User: The target is a YgiT-type zinc finger protein, possibly just one domain of it: MIFRASCPECRTSSELSADALRLAIGGSHRTTFYSFTCPDCGSSVRKPAGDRIVELLTDGGVRTMRLHTG

The starting binder is this nanobody: QVQLVESGGRLVQTGGSLRLSCAASGDIFSIEYMGWFRQAPGKEREFVAAITSDGVLTYYADSVAGRFTISRDNAKNTVALQMNSLKPEDTAIYYCAAGASRRGEPAQYYWGQGTQVTVSS

Co-folded model of the target and the binder:
């Protein structure tokens, strides 16, 4: 699985391996997101992830972490 | 409900190019990603490419990376798959797909009817 990510800060597009992406699962949609660090400018990018995106990234080999342990 | 309509499948020669298009209608705000799957005769359906609704991520199967490009046109709620350097092993029915979810409802997959791509020697 080959990922490409578009950085909103520097507007470059980069290839990322699955281990360059992070998927954080919280208790709600507001706390469930994927993220990456732009390899060109170093900006941290976070985007919301609903259930279909969570499934798609997990199937693509992106590791998940739980943000809360209640 | 989401409806997906594909177009663009045809016969092409090895090394050729082809552009597939898929238009989405209905409850388009529930769509989290759109993409393409394909199924060759006698094989299971396999993932080809996907793009998130915000356009930030695209991802490709290893077998098509570098040759295929997925893109979207938000004004028309369409995605396109540009297929270059086509090989006979790319011969398949290509299905447009959408992954959708809404809070409080079951997550859904939607599929188009499929469009035939045939790559000859």
């Amino acid at each position: 699985m080959i990922f490409r990510a578009s950085c909103p800060e520097c507007r470059t597009s980069s290839e990322l391996s699955a281990d360059a992406l992070r998927l954080a699962i919280g208790g709600s949609h507001r706390t469930t997101f994927y993220s990456f660090t732009c390899p060109d400018c170093g900006s941290s990018v976070r985007k919301p992830a609903g259930d279909r995106i969570v499934e798609l990234l997990t199937d693509g080999g992106v590791r998940t972490m739980r943000l809360h342990t209640g | 409900q989401v409806q997906l309509v594909e177009s663009g499948g045809r016969l092409v020669q090895t090394g050729g190019s082809l552009r597939l298009s898929c238009a989405a209608s209905g409850d388009i705000f529930s769509i989290e990603y759109m993409g393409w799957f394909r199924q060759a005769p006698g094989k299971e359906r396999e993932f080809v490419a996907a793009i998130t609704s915000d356009g930030v991520l695209t991802y490709y199967a290893d077998s098509v990376a570098g040759r295929f490009t997925i893109s979207r046109d938000n004004a028309k709620n369409t995605v396109a798959l540009q297929m270059n350097s086509l090989k006979p092993e790319d011969t398949a029915i290509y299905y447009c797909a959408a992954g959708a979810s809404r809070r409080g409802e079951p997550a859904q997959y939607y599929w188009g009817q499929g469009t035939q791509v045939t790559v000859s020697s």

Where do they meet?

Advisor: The binder's CDR2 and nearby framework run along the target's first strand, from Ile2 to Ser6, and reach toward its Leu21, Tyr34 and Phe36. CDR1 and CDR3 meet a target helix carrying Arg52, Ile53 and Leu56. Numbering is sequential along each chain, with no antibody scheme. All structures and outcomes here are computed, and none is measured.

User: What does Leu57Ile in the binder's CDR2 do?

Advisor: It is predicted to bind more weakly. The leucine rests against the target's Ala5, Leu21 and Tyr34. Isoleucine is equally hydrophobic but branches closer to the backbone, which may fit poorly in this setting. The variant has no reliable pose to check that against.

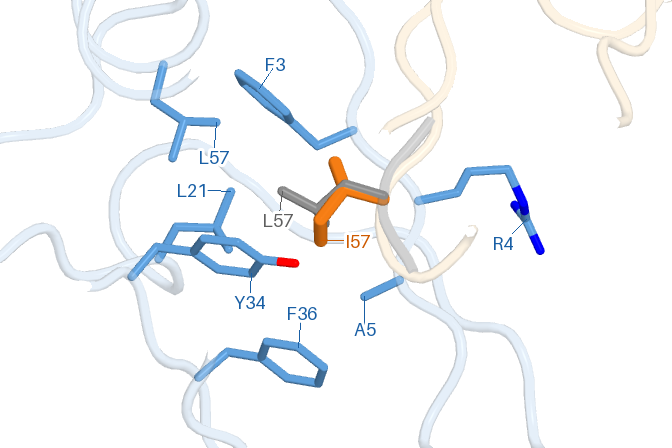
Leu57Ile near the target's Ala5, Leu21 and Tyr34, with the old side chain gray, the new one orange and target residues blue. Dashes in these pictures mark polar contacts in a single prediction; only those that persist from model to model count as bonds in the text.

User: And Thr58Ser, next door?

Advisor: Computed binding goes up, and this becomes the working design. Either residue pairs its backbone with that of the target's Arg4, while the binder's Tyr59 shifts from the target's Leu57 to its Gly60. Removing a methyl group may let the strand settle differently, though the contacts give no clear cause.

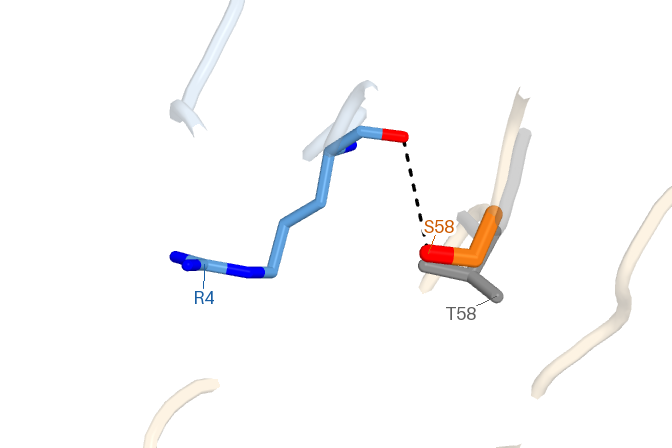
Thr58Ser beside the target's Arg4.

User: What about Tyr33Phe/Thr52Ile, in CDR1 and CDR2?

Advisor: The pair is predicted to be harmless but no help, so it is not kept. Phenylalanine lies against the target's Arg52 and Leu56 as tyrosine does, suggesting the hydroxyl is dispensable. Isoleucine makes firmer contact with the target's Ile53, and the binder's Asp54 gains a hydrogen bond to target Tyr34, but the binder's Glu32 loses one to target Gly50.

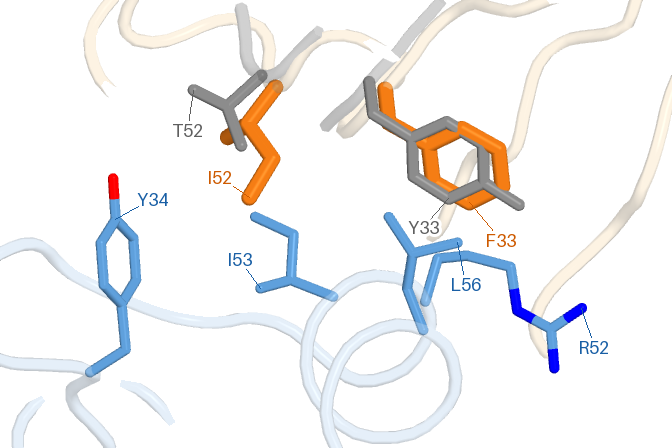
Tyr33Phe/Thr52Ile with the target's Tyr34, Arg52, Ile53 and Leu56.

User: How does Glu32Asp/Ala107Val fare?

Advisor: It is a large predicted loss. In the working design, Glu32 of CDR1 hydrogen-bonds to the target backbone at Gly50, Arg52 and Ile53, where the helix begins, and Ala107 of CDR3 touches the target's Arg52. A shorter acid might fall short, or valine might crowd the arginine. No dependable pose emerges, and this variant cannot separate the two.

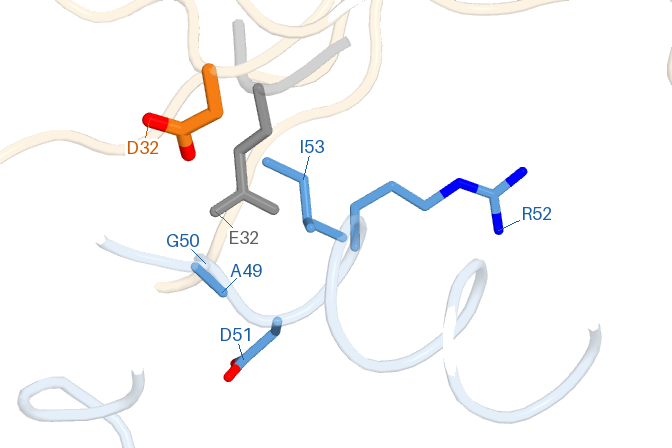
Glu32Asp by the target's Gly50, Asp51, Arg52 and Ile53.

User: What happens with Ser58His/Ala100Leu?

Advisor: The combination is computed to be unfavorable. Histidine keeps the backbone pairing with the target's Arg4 and also leans on that residue. Leu100 in CDR3, like the alanine, only grazes the target's Arg52. Nothing in these contacts accounts for the loss.

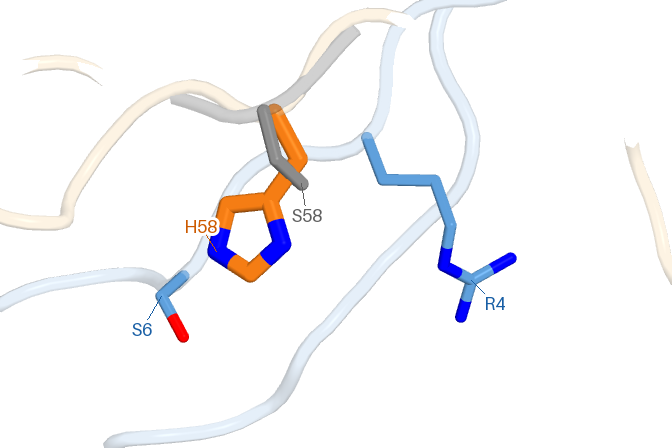
Ser58His near the target's Arg4 and Ser6.

User: What does Ala107Pro do in CDR3?

Advisor: Computed binding stays level, and the alanine remains. Proline touches the target's Arg52 just as alanine does, so the loop seems to accept a compact, rigid residue here. The binder's Glu32 loses its bond to target Gly50 at no evident cost.

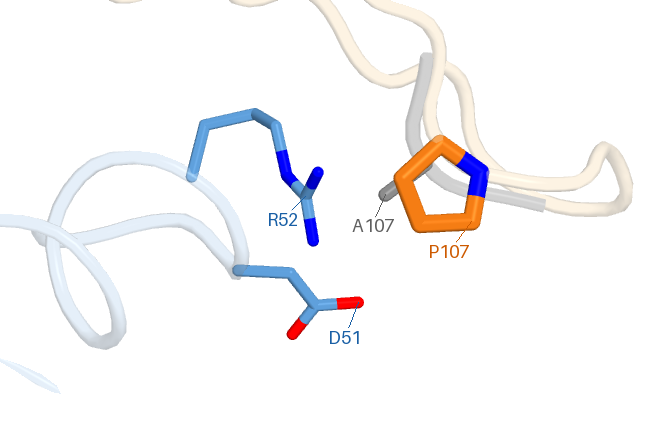
Ala107Pro beside the target's Asp51 and Arg52.

User: And Leu57Gln?

Advisor: This variant is predicted to bind much more weakly. The binder's leucine sits among the target's Phe3, Ala5, Leu21 and Tyr34. No trustworthy pose is found with glutamine, but a polar amide would probably give up water there without finding good hydrogen-bond partners.

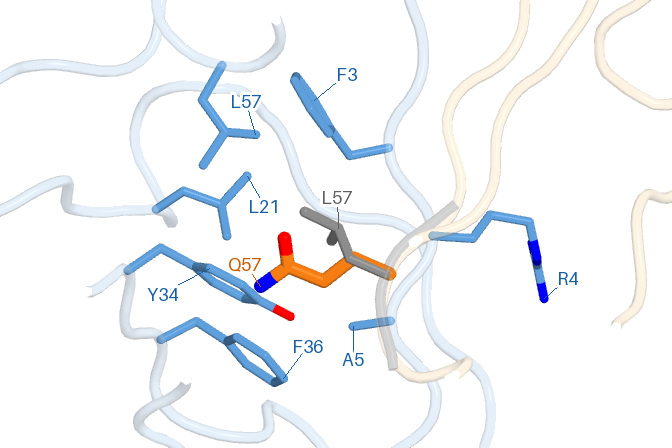
Leu57Gln, laid onto the earlier design's pose, among the target's Phe3, Ala5, Leu21 and Tyr34.

User: What about Gly55Leu in CDR2?

Advisor: There is no predicted gain or loss, so it is set aside. Glycine and leucine alike only brush the target's Ser6, leaving the added hydrophobic bulk little to bury against. The neighboring Asp54 picks up contacts with the target's Tyr34 and Lys47, to no net benefit.

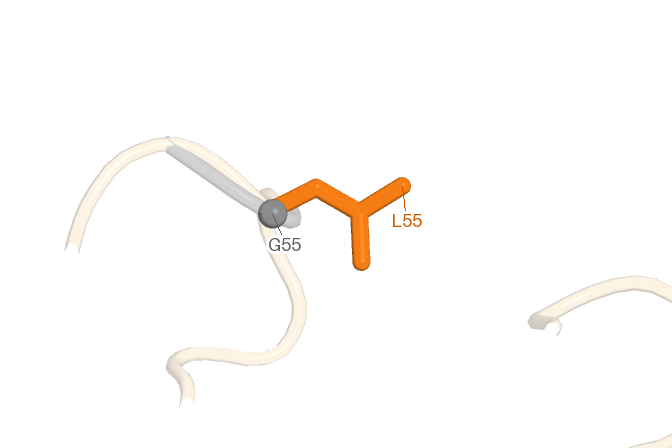
Gly55Leu, with no target residue close enough to be drawn.

User: How does Gly99Asp in CDR3 turn out?

Advisor: It is predicted to be harmful. Glycine hardly reaches the target's Arg52, whereas aspartate forms a salt bridge with it. Meanwhile, hydrogen bonds disappear from binder Glu32 to target Gly50 and from binder Tyr109 to target Glu55. One possibility is that stripping water from a charge at this spot costs more than the bridge returns.

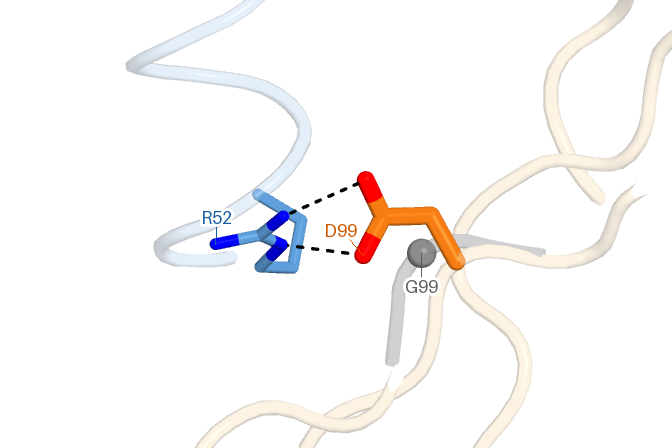
Gly99Asp with the target's Arg52.

User: And Gln108Trp, further along that loop?

Advisor: Computed binding goes down. Glutamine has only a glancing contact with the target's Arg52, and tryptophan an equally faint one with its Leu56. CDR3 appears to rearrange: the backbones of Ala100, Arg102 and Glu105 now bond to the arginine, while Ala107 and Tyr109 lose their snug contact with it. The large ring may disturb the loop while burying little of itself.

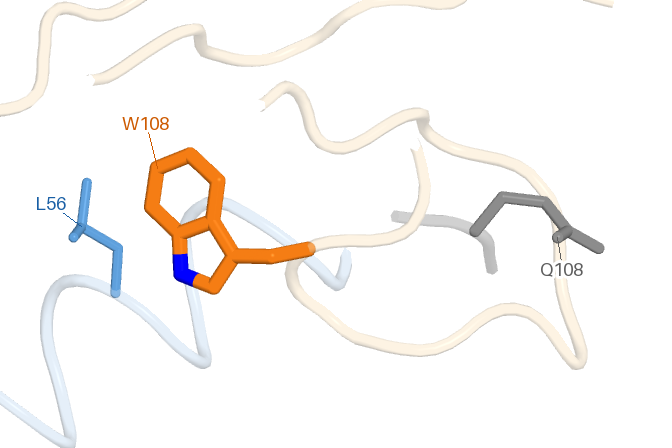
Gln108Trp near the target's Leu56, with the old binder laid onto the new pose.

User: What does Ser30Arg/Gly99Ser give?

Advisor: It is computed to be neutral and is not carried forward. Position 30 in CDR1 makes no lasting target contact with either side chain, while Ser99 settles against the target's Arg52. The same hydrogen bonds vanish as with Gly99Asp, which suggests that their loss alone does not explain the aspartate result.

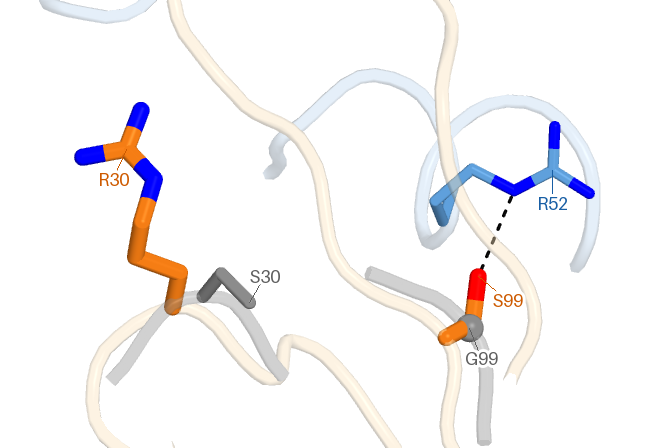
Ser30Arg/Gly99Ser with the target's Arg52.

User: What about Thr52Val/Gly99Ala?

Advisor: This pair is predicted to bind more tightly and becomes the working design. Both old residues sit at the edge of contact. Now valine meets the target's Ile53 and alanine its Arg52, and the binder's Asp54 and Ser101 hydrogen-bond to target Tyr34 and Arg52, respectively. Small nonpolar groups plausibly fill gaps beside the helix, though neither mutation can be credited alone.

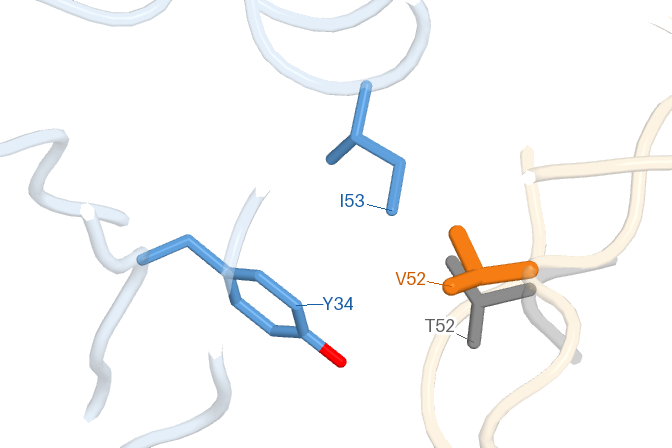
Thr52Val near the target's Tyr34 and Ile53.

User: How does Val56Lys/Leu57Pro do?

Advisor: It is computed to be strongly unfavorable. The binder's Val56 pairs backbones with the target's Ser6 and touches its Phe36, while the binder's Leu57 occupies the hydrophobic patch. Lysine would bring charge to that surface, and proline could distort the strand. Either explanation is conjecture, since the variant has no credible pose.

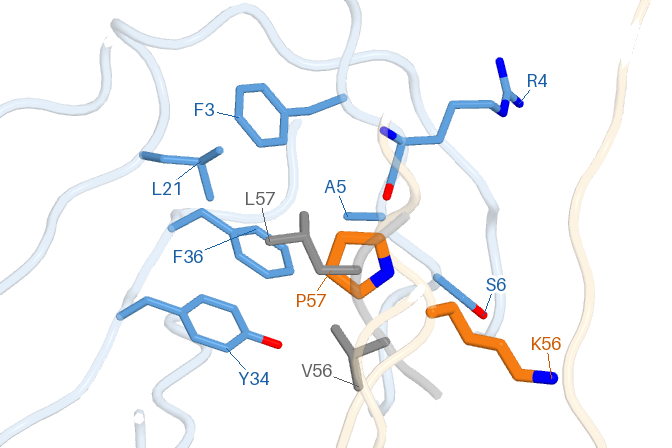
Val56Lys/Leu57Pro, laid onto the earlier design's pose, near the target's Phe3, Ser6, Leu21, Tyr34 and Phe36.

User: What does Glu32Asp do by itself?

Advisor: Computed binding drops sharply. Glutamate hydrogen-bonds to the target backbone at Asp51, Arg52 and Ile53. Aspartate still touches Arg52 and Ile53 but makes none of those bonds. The exposed NH groups at a helix's start welcome a carboxylate, and aspartate, one carbon shorter, apparently cannot reach them. That could also account for the Glu32Asp/Ala107Val result.

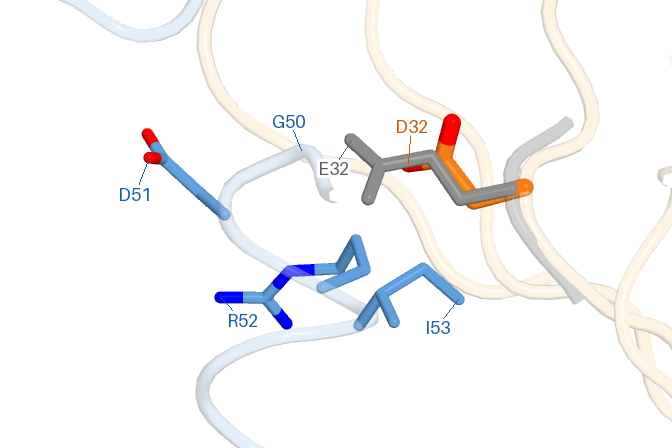
Glu32Asp facing the target's Gly50, Asp51, Arg52 and Ile53.

User: And Ala100Leu alone?

Advisor: Predicted binding is essentially unchanged, so the alanine stays. Position 100 goes from scarcely meeting the target's Arg52 to bonding with it through the backbone, while the binder's Ser101 loses its own bond to the arginine. This looks like an even trade. It also hints that histidine is the problem in Ser58His/Ala100Leu, although the background differs.

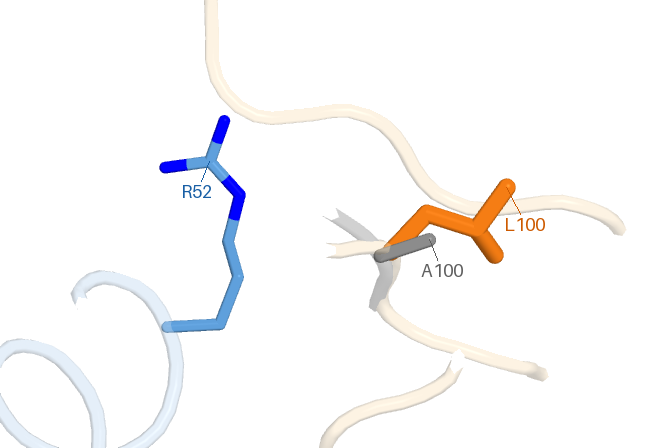
Ala100Leu beside the target's Arg52.

User: What happens with Leu57Ile/Tyr109Asp?

Advisor: The result is a predicted gain, and the pair joins the working design. Isoleucine keeps the leucine's contacts with the target's Phe3, Leu21 and Tyr34, drops the target's Leu57, and adds its Ala5 and Phe36. In CDR3, aspartate replaces the tyrosine's hydrogen bonds to target Arg52 and Glu55 with a salt bridge to Arg52. Since Leu57Ile alone is a predicted loss in the starting design, either the aspartate outweighs it or the intervening mutations change its fit.

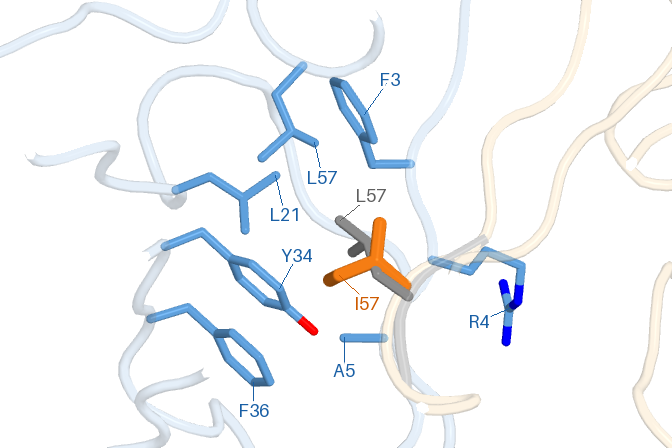
Leu57Ile among the target's Phe3, Ala5, Leu21, Tyr34 and Phe36.

User: What about Tyr59Phe/Gln108Pro?

Advisor: Together they are predicted to bind more weakly. Phenylalanine in CDR2 still lies against the target's Met1, Phe3 and Leu56, but lacks the hydroxyl that bonds to the backbone of target Gly60. Proline loses the backbone hydrogen bond from position 108 to the target's Arg52. Either loss could matter.

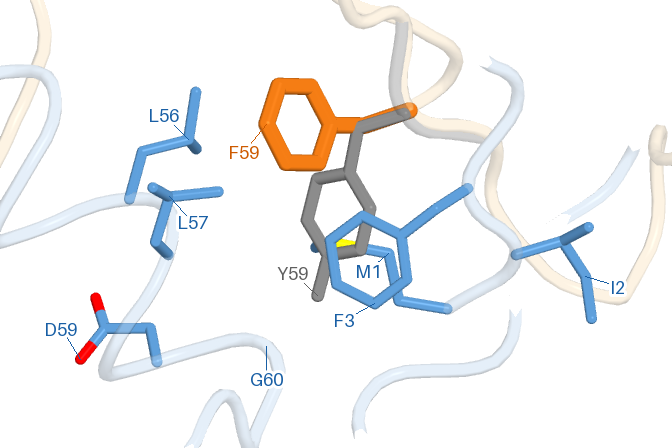
Tyr59Phe near the target's Met1, Phe3, Leu56 and Gly60.

User: And Val56Pro/Ser58Tyr?

Advisor: The pair is predicted to be very harmful. In the working design, these residues pair backbones with the target's Ser6 and Arg4, respectively. Proline has no backbone NH to donate, and tyrosine adds considerable bulk beside the strand. Disrupted pairing is a reasonable guess, but there is no reliable pose to confirm it.

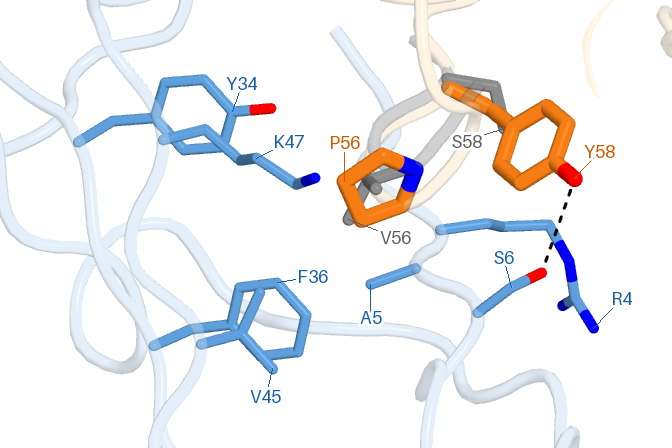
Val56Pro/Ser58Tyr near the target's Arg4, Ser6 and Phe36.

User: Which design comes out best overall?

Advisor: The one carrying Thr52Val/Leu57Ile/Thr58Ser/Gly99Ala/Tyr109Asp. It is predicted to bind much more tightly than the start, and its interface is modelled with confidence. Its sequence is: QVQLVESGGRLVQTGGSLRLSCAASGDIFSIEYMGWFRQAPGKEREFVAAIVSDGVISYYADSVAGRFTISRDNAKNTVALQMNSLKPEDTAIYYCAAAASRRGEPAQDYWGQGTQVTVSS

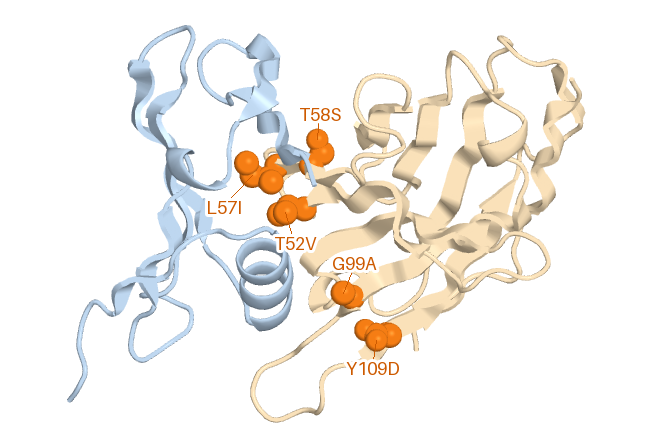
The final complex, with the target pale blue, the binder pale orange and the side chains that differ from the start as orange spheres.

User: What does this target want from a binder?

Advisor: The predictions favor a strand that pairs with the target's Ser6, Arg4 and Ile2 through binder positions 56, 58 and 60. Along it, they favor valine at 56, a small serine at 58, and an aliphatic residue at 57 for the target patch around Phe3, Leu21 and Tyr34. The choice between leucine and isoleucine there may depend on context. Tyrosine at 59 offers both a ring for the target's Phe3 and Leu56 and a hydroxyl for its Gly60.

At the target helix, they favor glutamate at binder position 32, long enough to cap the backbone, and an aromatic ring at 33. Small nonpolar residues at binder positions 52 and 99 suit the target's Ile53 and Arg52, respectively. An acid facing that arginine belongs to a predicted gain at 109 but is a predicted loss at 99, so placement seems to matter.

They argue against shortening Glu32, putting glutamine at 57 or placing tryptophan at 108. Proline at 56 or 57 and large rings at 58 also look best avoided, though that evidence comes only from paired mutations.